# Reading a nanobody interface with ubiquitin-like protein 5

A glycine sits just past the end of a helix in ubiquitin-like protein 5, with no side chain to cover its backbone. This protein, from Protostomia, is our target, and the binder is a 121-residue nanobody. All structures and changes in binding described here come from computation, and none has been checked by experiment.

Target sequence: MLEITCNDRLGKKVRVKCNPDDTIGDLKKLIAAQTGTRYDKIVLKKWYTIYKDNIKLADYEIHDGMNIELYYQ

Starting nanobody: DVQLVESGGGLVQPGGSLRLSCAASGFTFSTYNMGWFRQAPGKEREFIGSILKELNEIFYAVSEKGRFTISRDNSKNTLYLQMNSLRPEDTAVYYCAADDQSEDTPGYDYWGQGTLVTVSS

Co-folded model of the target and the binder:
Amino acid sequence: MLEITCNDRLGKKVRVKCNPDDTIGDLKKLIAAQTGTRYDKIVLKKWYTIYKDNIKLADYEIHDGMNIELYYQ
Amino acid sequence: DVQLVESGGGLVQPGGSLRLSCAASGFTFSTYNMGWFRQAPGKEREFIGSILKELNEIFYAVSEKGRFTISRDNSKNTLYLQMNSLRPEDTAVYYCAADDQSEDTPGYDYWGQGTLVTVSS
Repeated sequence: MLEITCNDRLGKKVRVKCNPDDTIGDLKKLIAAQTGTRYDKIVLKKWYTIYKDNIKLADYEIHDGMNIELYYQ
Repeated sequence: DVQLVESGGGLVQPGGSLRLSCAASGFTFSTYNMGWFRQAPGKEREFIGSILKELNEIFYAVSEKGRFTISRDNSKNTLYLQMNSLRPEDTAVYYCAADDQSEDTPGYDYWGQGTLVTVSS
């Protein structure tokens, strides 16, 4: 189990518990479920990398306690 | 007007079970995202799980996997949370919430008053 902090452009933090075997798409659905938003409007980034939906968190080396940038489109 | 009323909270011993209900009114139940949250004293509100209408699927917080089950009865406009194997750390006020998922504003717009669950050790 990982706990990831997603920070939006307004400085709001969303802490989400997930598994390394989840995909980015799964994480977006968890964020949507937790925040009451549409998962298809969510973009997750870290630095210059835009995370793709079909890739596992582990394959991006996303680890427990990591901060990820959260944007809505 | 949308209203949500939780019920079913109470005192239960560790290892026990409890079923919470959220009676909804003022909207077509199946057209809203609905979920369960809880807040223990002195802690942040914690997500338990929700039904996303767009996917017609239920999503759970990973930490609650296997102990809690969300279900709904559209004929009664009622959302349920079945809690099993309860632990003292499950003591909290439990809230249901609803969002019509309008594209204008993210966030759960409607909240119940909450129902207290106490798990005594």

Residues are numbered sequentially along each chain, not by an antibody scheme. Each variant is made from, and compared with, the template: the best design so far. CDR1, CDR2 and CDR3 are the nanobody's variable loops.

## Aspartate 104 to methionine

Q: Does mutating aspartate 104 to methionine help or hurt?

A: It is predicted to help, and this variant becomes the template. The starting nanobody cannot be placed reliably on the target, whereas the variant can, with Met104 in CDR3 grazing target Tyr72. So light a contact explains little; removing the negative charge may also matter.

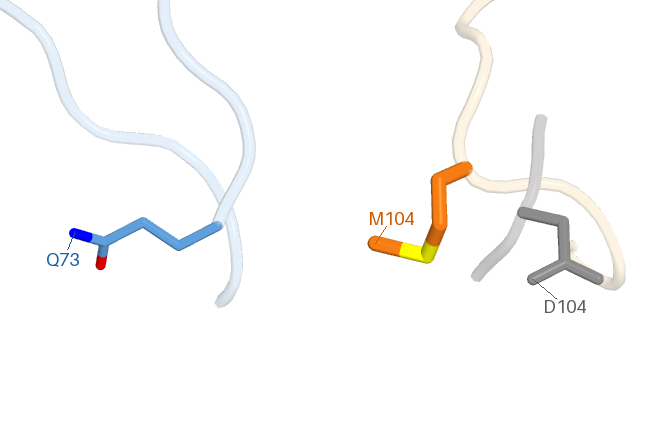
Aspartate 104 (gray, old binder overlaid on the new pose) to methionine (orange), with target Gln73 (blue). Dashes in these pictures mark polar contacts in a single prediction; the text follows the consensus of the predictions, so the two can differ.

## Leucine 55 to tryptophan

Q: Is leucine 55 to tryptophan positive, negative or null for predicted affinity?

A: Negative, most likely. Leu55 in CDR2 rests against target Lys29 and Tyr39, and with tryptophan no dependable binding arrangement emerges. The double ring may be too bulky here.

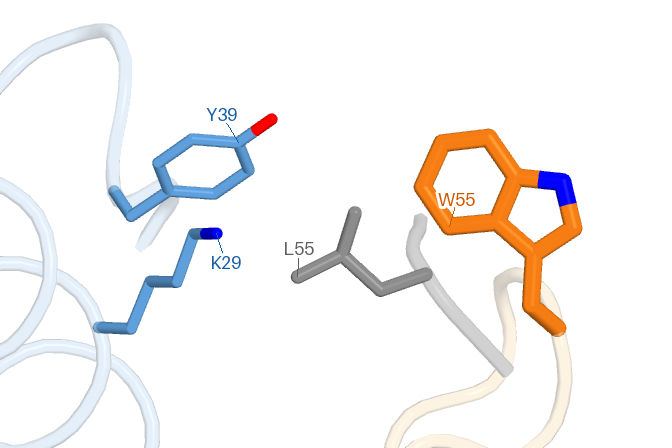
Leucine 55 to tryptophan, overlaid on the template's pose, with target Lys29 and Tyr39.

## Methionine 104 to isoleucine

Q: How does methionine 104 to isoleucine affect binding strength?

A: Computed strength is essentially unaffected, so Met104 stays. Isoleucine brushes target Tyr72, as methionine does, and also Thr37. Elsewhere, binder Phe59 gains packing against target Leu30, while binder Tyr108 loses it against target Gln34. Either uncharged, hydrophobic side chain seems acceptable.

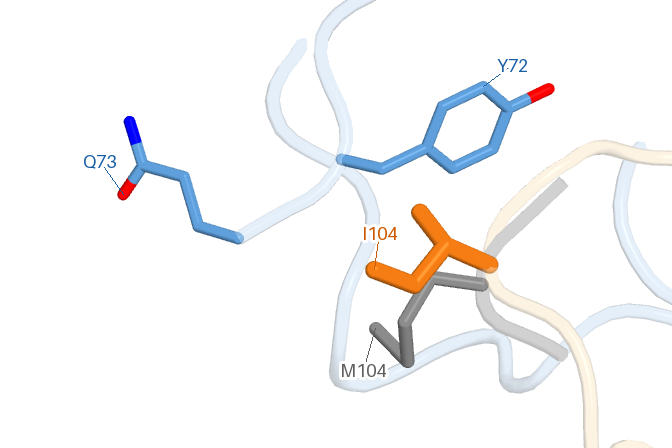
Methionine 104 to isoleucine, with target Tyr72 and Gln73.

## Aspartate 99 to leucine

Q: What does aspartate 99 to leucine do to binding?

A: Nothing notable; modelled binding holds steady, and the template keeps Asp99. In CDR3, leucine presses on target Gly36, which aspartate only skims. Binder Ser50 gains packing on target Ala33, and binder Glu54 and Tyr108 gain hydrogen bonds to the target backbone at Tyr39 and Thr35, respectively. However, binder Gln101 loses its hydrogen bond and packing with target Thr37, perhaps cancelling those gains.

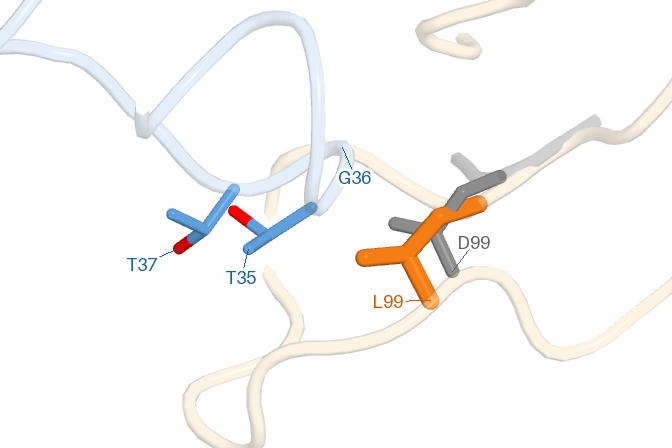
Aspartate 99 to leucine, with target Thr35, Gly36 and Thr37.

## Leucine 52 to aspartate

Q: Does leucine 52 to aspartate compromise binding?

A: Yes, predicted binding is compromised. Leu52 in CDR2 lies against Lys29, Ala32 and Ala33 of the target helix, while the aspartate variant has no reliable placement. Alanine methyl groups and the hydrocarbon stem of lysine probably offer little to compensate for burying a charge.

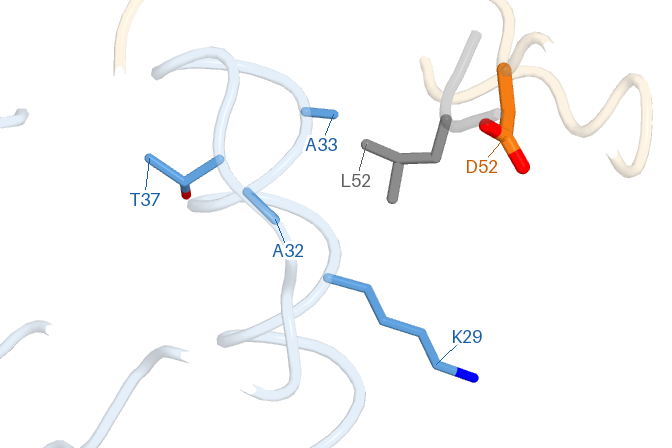
Leucine 52 to aspartate, with target Lys29, Ala32, Ala33 and Thr37.

## Proline 106 to glutamine

Q: Is binding preserved, improved or reduced following proline 106 to glutamine?

A: Reduced, the prediction says. Pro106 in CDR3 nestles against target Thr35 and Tyr72, and its backbone hydrogen-bonds to target Lys12. With glutamine, the docking becomes uncertain. Proline's ring may both supply a compact nonpolar surface and hold the loop in shape.

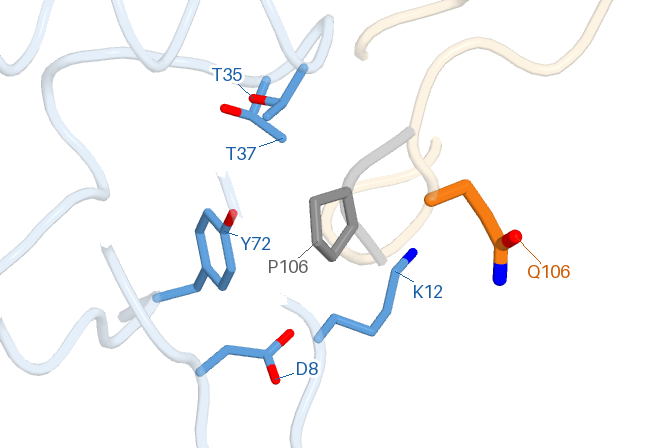
Proline 106 to glutamine, overlaid on the template's pose, with target Asp8, Lys12, Thr35, Thr37 and Tyr72.

## Leucine 55 to tyrosine

Q: Does leucine 55 to tyrosine help or hurt?

A: It is expected to hurt. Leucine's contacts with target Lys29 and Tyr39 give way to a poorly defined complex. Together with the tryptophan result, this suggests that the spot suits a compact aliphatic side chain better than a large aromatic one.

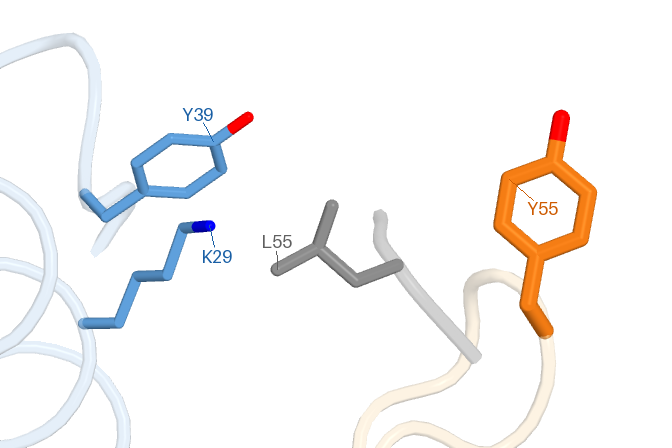
Leucine 55 to tyrosine, overlaid on the template's pose, with target Lys29 and Tyr39.

## Asparagine 33 to glycine

Q: Would you rate asparagine 33 to glycine as positive, negative or null for predicted affinity?

A: Strongly negative, most likely. The binder's Asn33, in CDR1, hydrogen-bonds to the backbone of target Gly36, the glycine beyond the helix. The variant has no side chain to make that bond, which may be why it finds no convincing position on the target.

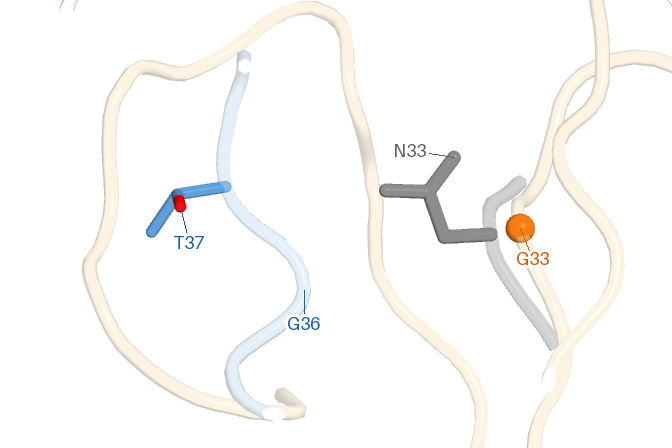
Asparagine 33 to glycine, overlaid on the template's pose, with target Gly36 and Thr37.

## Tyrosine 108 to asparagine

Q: What is the impact of tyrosine 108 to asparagine on binding strength?

A: Computed strength decreases sharply. Tyr108 in CDR3 lies across target Gln34, Thr35 and Gly36 and hydrogen-bonds to the backbone of target Ala33. The variant cannot be docked with confidence. Asparagine can form hydrogen bonds, but probably lacks the reach and broad face needed to cover the helix end.

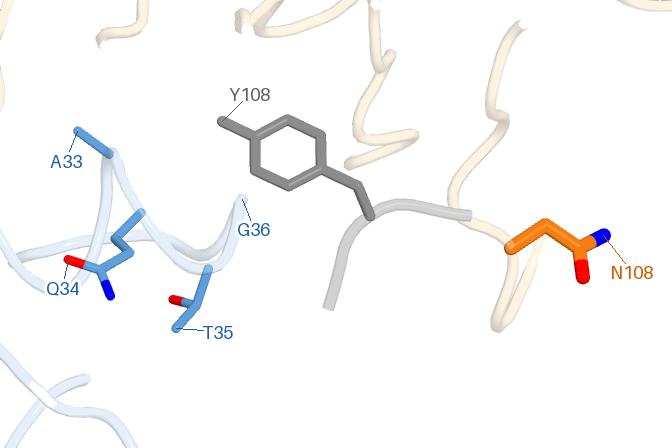
Tyrosine 108 to asparagine, overlaid on the template's pose, with target Ala33 through Gly36.

## Tyrosine 108 to serine

Q: What does tyrosine 108 to serine do to binding?

A: It greatly weakens predicted binding, and no trustworthy arrangement replaces tyrosine's hold on the helix end. Serine keeps a hydroxyl, but carries it close to its own backbone, presumably too far from target Ala33, and has no ring for packing.

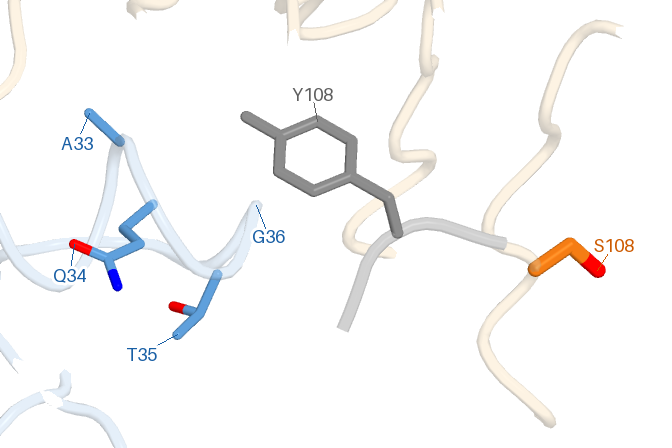
Tyrosine 108 to serine, overlaid on the template's pose, with target Ala33 through Gly36.

## Proline 106 to tyrosine

Q: Is binding compromised by proline 106 to tyrosine?

A: Yes, modelled binding suffers. Proline fits against target Thr35 and Tyr72, whereas tyrosine leaves the nanobody's position in doubt. An aromatic ring apparently cannot stand in for proline's small size or backbone constraint.

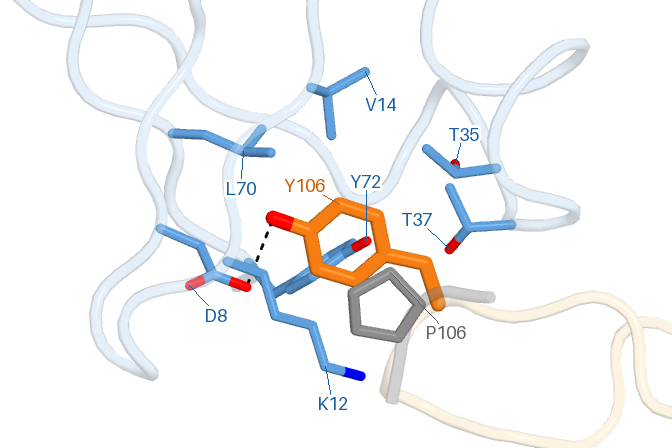
Proline 106 to tyrosine, with target Asp8, Lys12, Val14, Thr35, Thr37, Leu70 and Tyr72.

## Glycine 107 to leucine

Q: Does glycine 107 to leucine leave binding preserved, improved or reduced?

A: Reduced, by prediction. Gly107 in CDR3 shares a backbone-to-backbone hydrogen bond with target Thr35, and the leucine variant yields no clear complex. A side chain may obstruct this close approach, or disfavor a bend that glycine adopts easily.

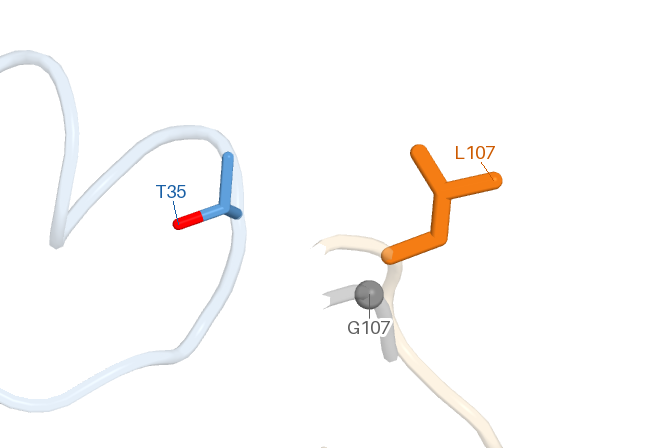
Glycine 107 to leucine, with target Thr35.

## Asparagine 33 to tyrosine

Q: Does asparagine 33 to tyrosine help or hurt?

A: It hurts predicted binding badly. Asparagine bonds to the backbone of target Gly36, while tyrosine leaves the binding mode unresolved. Since both removing and enlarging the side chain are costly, this position seems to need a short polar group.

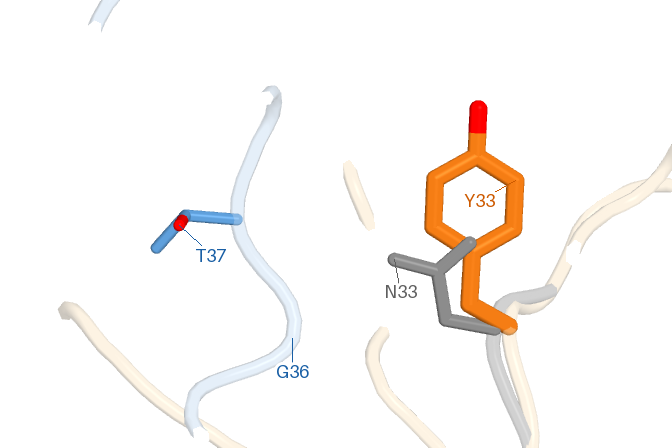
Asparagine 33 to tyrosine, overlaid on the template's pose, with target Gly36 and Thr37.

## Tyrosine 108 to valine

Q: Is tyrosine 108 to valine positive, negative or null for computed affinity?

A: Strongly negative, most likely. Tyrosine spans target Ala33 through Gly36, and the valine variant has no credible placement. A small hydrophobic group evidently substitutes as poorly as the small polar ones, though these variants do not separate the ring's contribution from its hydroxyl's.

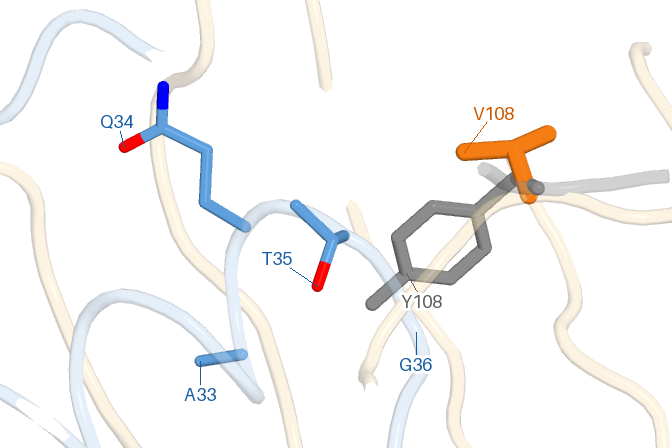
Tyrosine 108 to valine, overlaid on the template's pose, with target Ala33 through Gly36.

## Aspartate 109 to lysine

Q: How does aspartate 109 to lysine affect binding strength?

A: Predicted strength increases greatly, and Lys109 joins Met104 in the template. Neither residue at this CDR3 position touches the target consistently, so direct contacts do not explain the gain. Elsewhere, binder Asn33 adds a hydrogen bond to the backbone of target Thr37, and binder Asp99 and Tyr108 settle against target Gly36 and Ala33, respectively. The charge reversal may adjust how the loop sits.

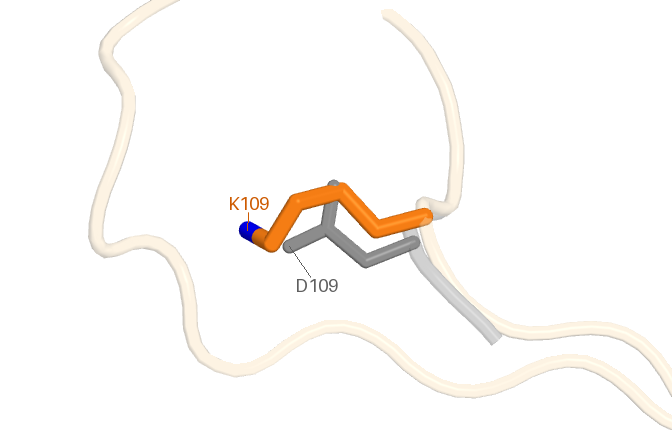
Aspartate 109 to lysine, with no target residue near enough to draw.

## Glutamine 101 to glycine

Q: What does glutamine 101 to glycine do to binding?

A: It strengthens modelled binding, and Gly101 enters the template. Gln101 in CDR3 leans on target Thr37 and Arg38 and hydrogen-bonds to the Thr37 backbone; glycine merely grazes those residues and Gly36. In exchange, binder Ser50 and Glu54 gain packing against target Ala33 and Tyr39, respectively, although binder Lys53 nears the like-charged target Arg38. Removing the side chain may let CDR2 sit closer.

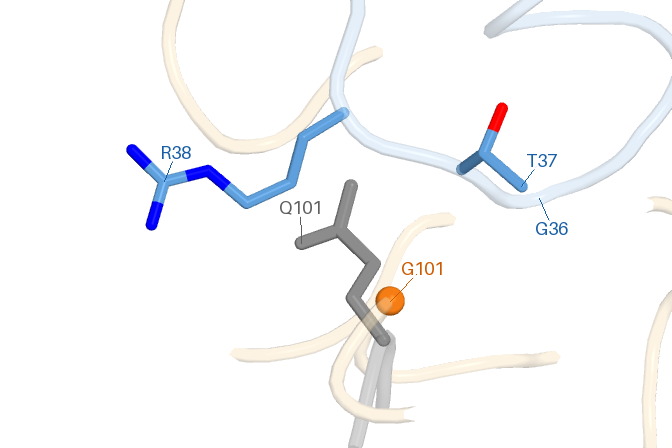
Glutamine 101 to glycine, with target Gly36, Thr37 and Arg38.

## Glycine 101 to tyrosine

Q: Does glycine 101 to tyrosine compromise binding?

A: Yes, severely, according to the prediction. Where glycine makes only faint contact, tyrosine presses against target Thr37, Arg38 and Lys41. Yet the recently gained packing by binder Ser50 and Glu54 disappears, as does the approach of binder Lys53 to target Arg38. Bulk here plausibly props CDR2 away from the target.

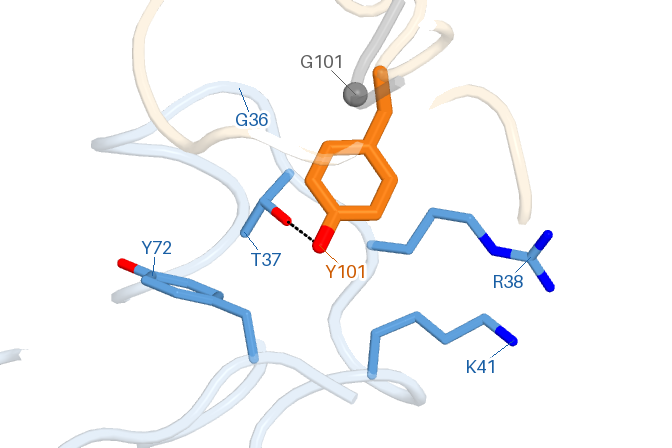
Glycine 101 to tyrosine, with target Gly36, Thr37, Arg38, Lys41 and Tyr72.

## Proline 106 to lysine

Q: Is binding preserved, improved or reduced following proline 106 to lysine?

A: Predicted binding is reduced. In this template, proline contacts target Lys12, Val14, Thr35 and Tyr72, whereas lysine only brushes Lys12, a like charge. Binder Thr105 takes over the backbone hydrogen bond to Lys12, and binder Met104 gains packing on target Thr37 and Arg38. Meanwhile, binder Asn33 loses its bond to target Thr37, binder Ser50 its packing on target Ala33, and binder Lys53 its closeness to Arg38. Proline's shape again appears hard to replace.

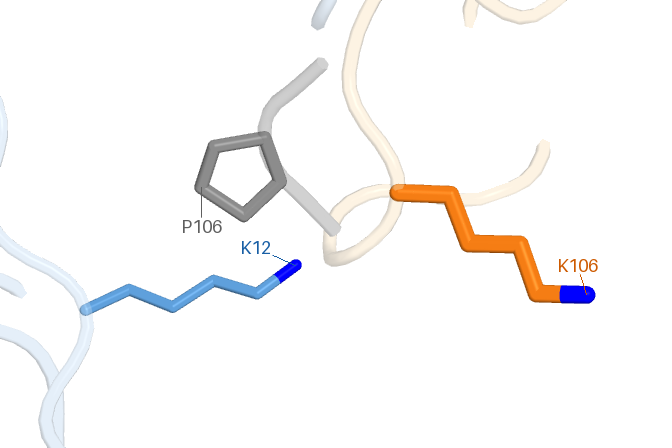
Proline 106 to lysine, with the old binder overlaid on the new pose and target Lys12 drawn.

## The resulting design

The best design overall combines aspartate 104 to methionine, aspartate 109 to lysine and glutamine 101 to glycine. It is predicted to bind far better than the starting nanobody, with moderate confidence in the modelled interface.

Final nanobody: DVQLVESGGGLVQPGGSLRLSCAASGFTFSTYNMGWFRQAPGKEREFIGSILKELNEIFYAVSEKGRFTISRDNSKNTLYLQMNSLRPEDTAVYYCAADDGSEMTPGYKYWGQGTLVTVSS

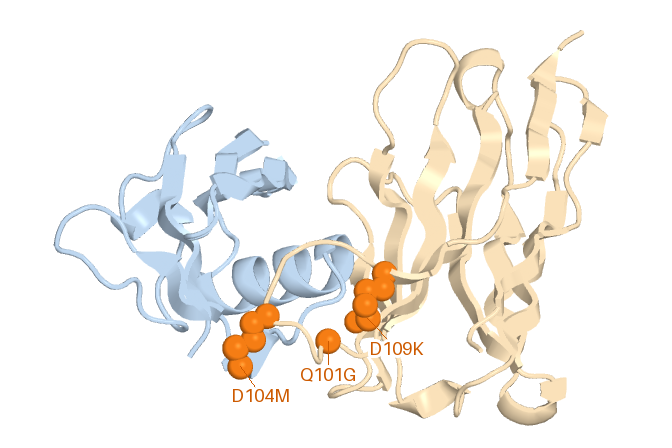
The final complex, with the target pale blue, the binder pale orange and side chains that differ from the start as orange spheres.

## What this target wants from a binder

The predictions favor a binder that grips the target backbone where the helix ends, from Ala33 to Thr37. On the nanobody, that calls for a short polar asparagine at 33, a glycine at 107 for close backbone pairing, and a tyrosine at 108 that both covers the surface and hydrogen-bonds to it.

On either side, compact nonpolar residues are favored: Leu52 and Leu55 against target Lys29 and Tyr39, and Pro106 against target Val14, Thr35 and Tyr72. The final model also has framework contacts, including Phe47 on the target helix and a salt bridge from Glu44 to target Arg15, but no variant tests them.

Elsewhere in CDR3, the predictions prefer glycine at 101, methionine or isoleucine over aspartate at 104, and lysine over aspartate at 109, while 99 accepts aspartate or leucine. They argue against aspartate at 52, large aromatics at 33, 55 or 101, smaller residues at 108, and replacing Asn33, Pro106 or Gly107. Above all, they favor the fit of the whole interface, even when one side chain gives up contacts to achieve it.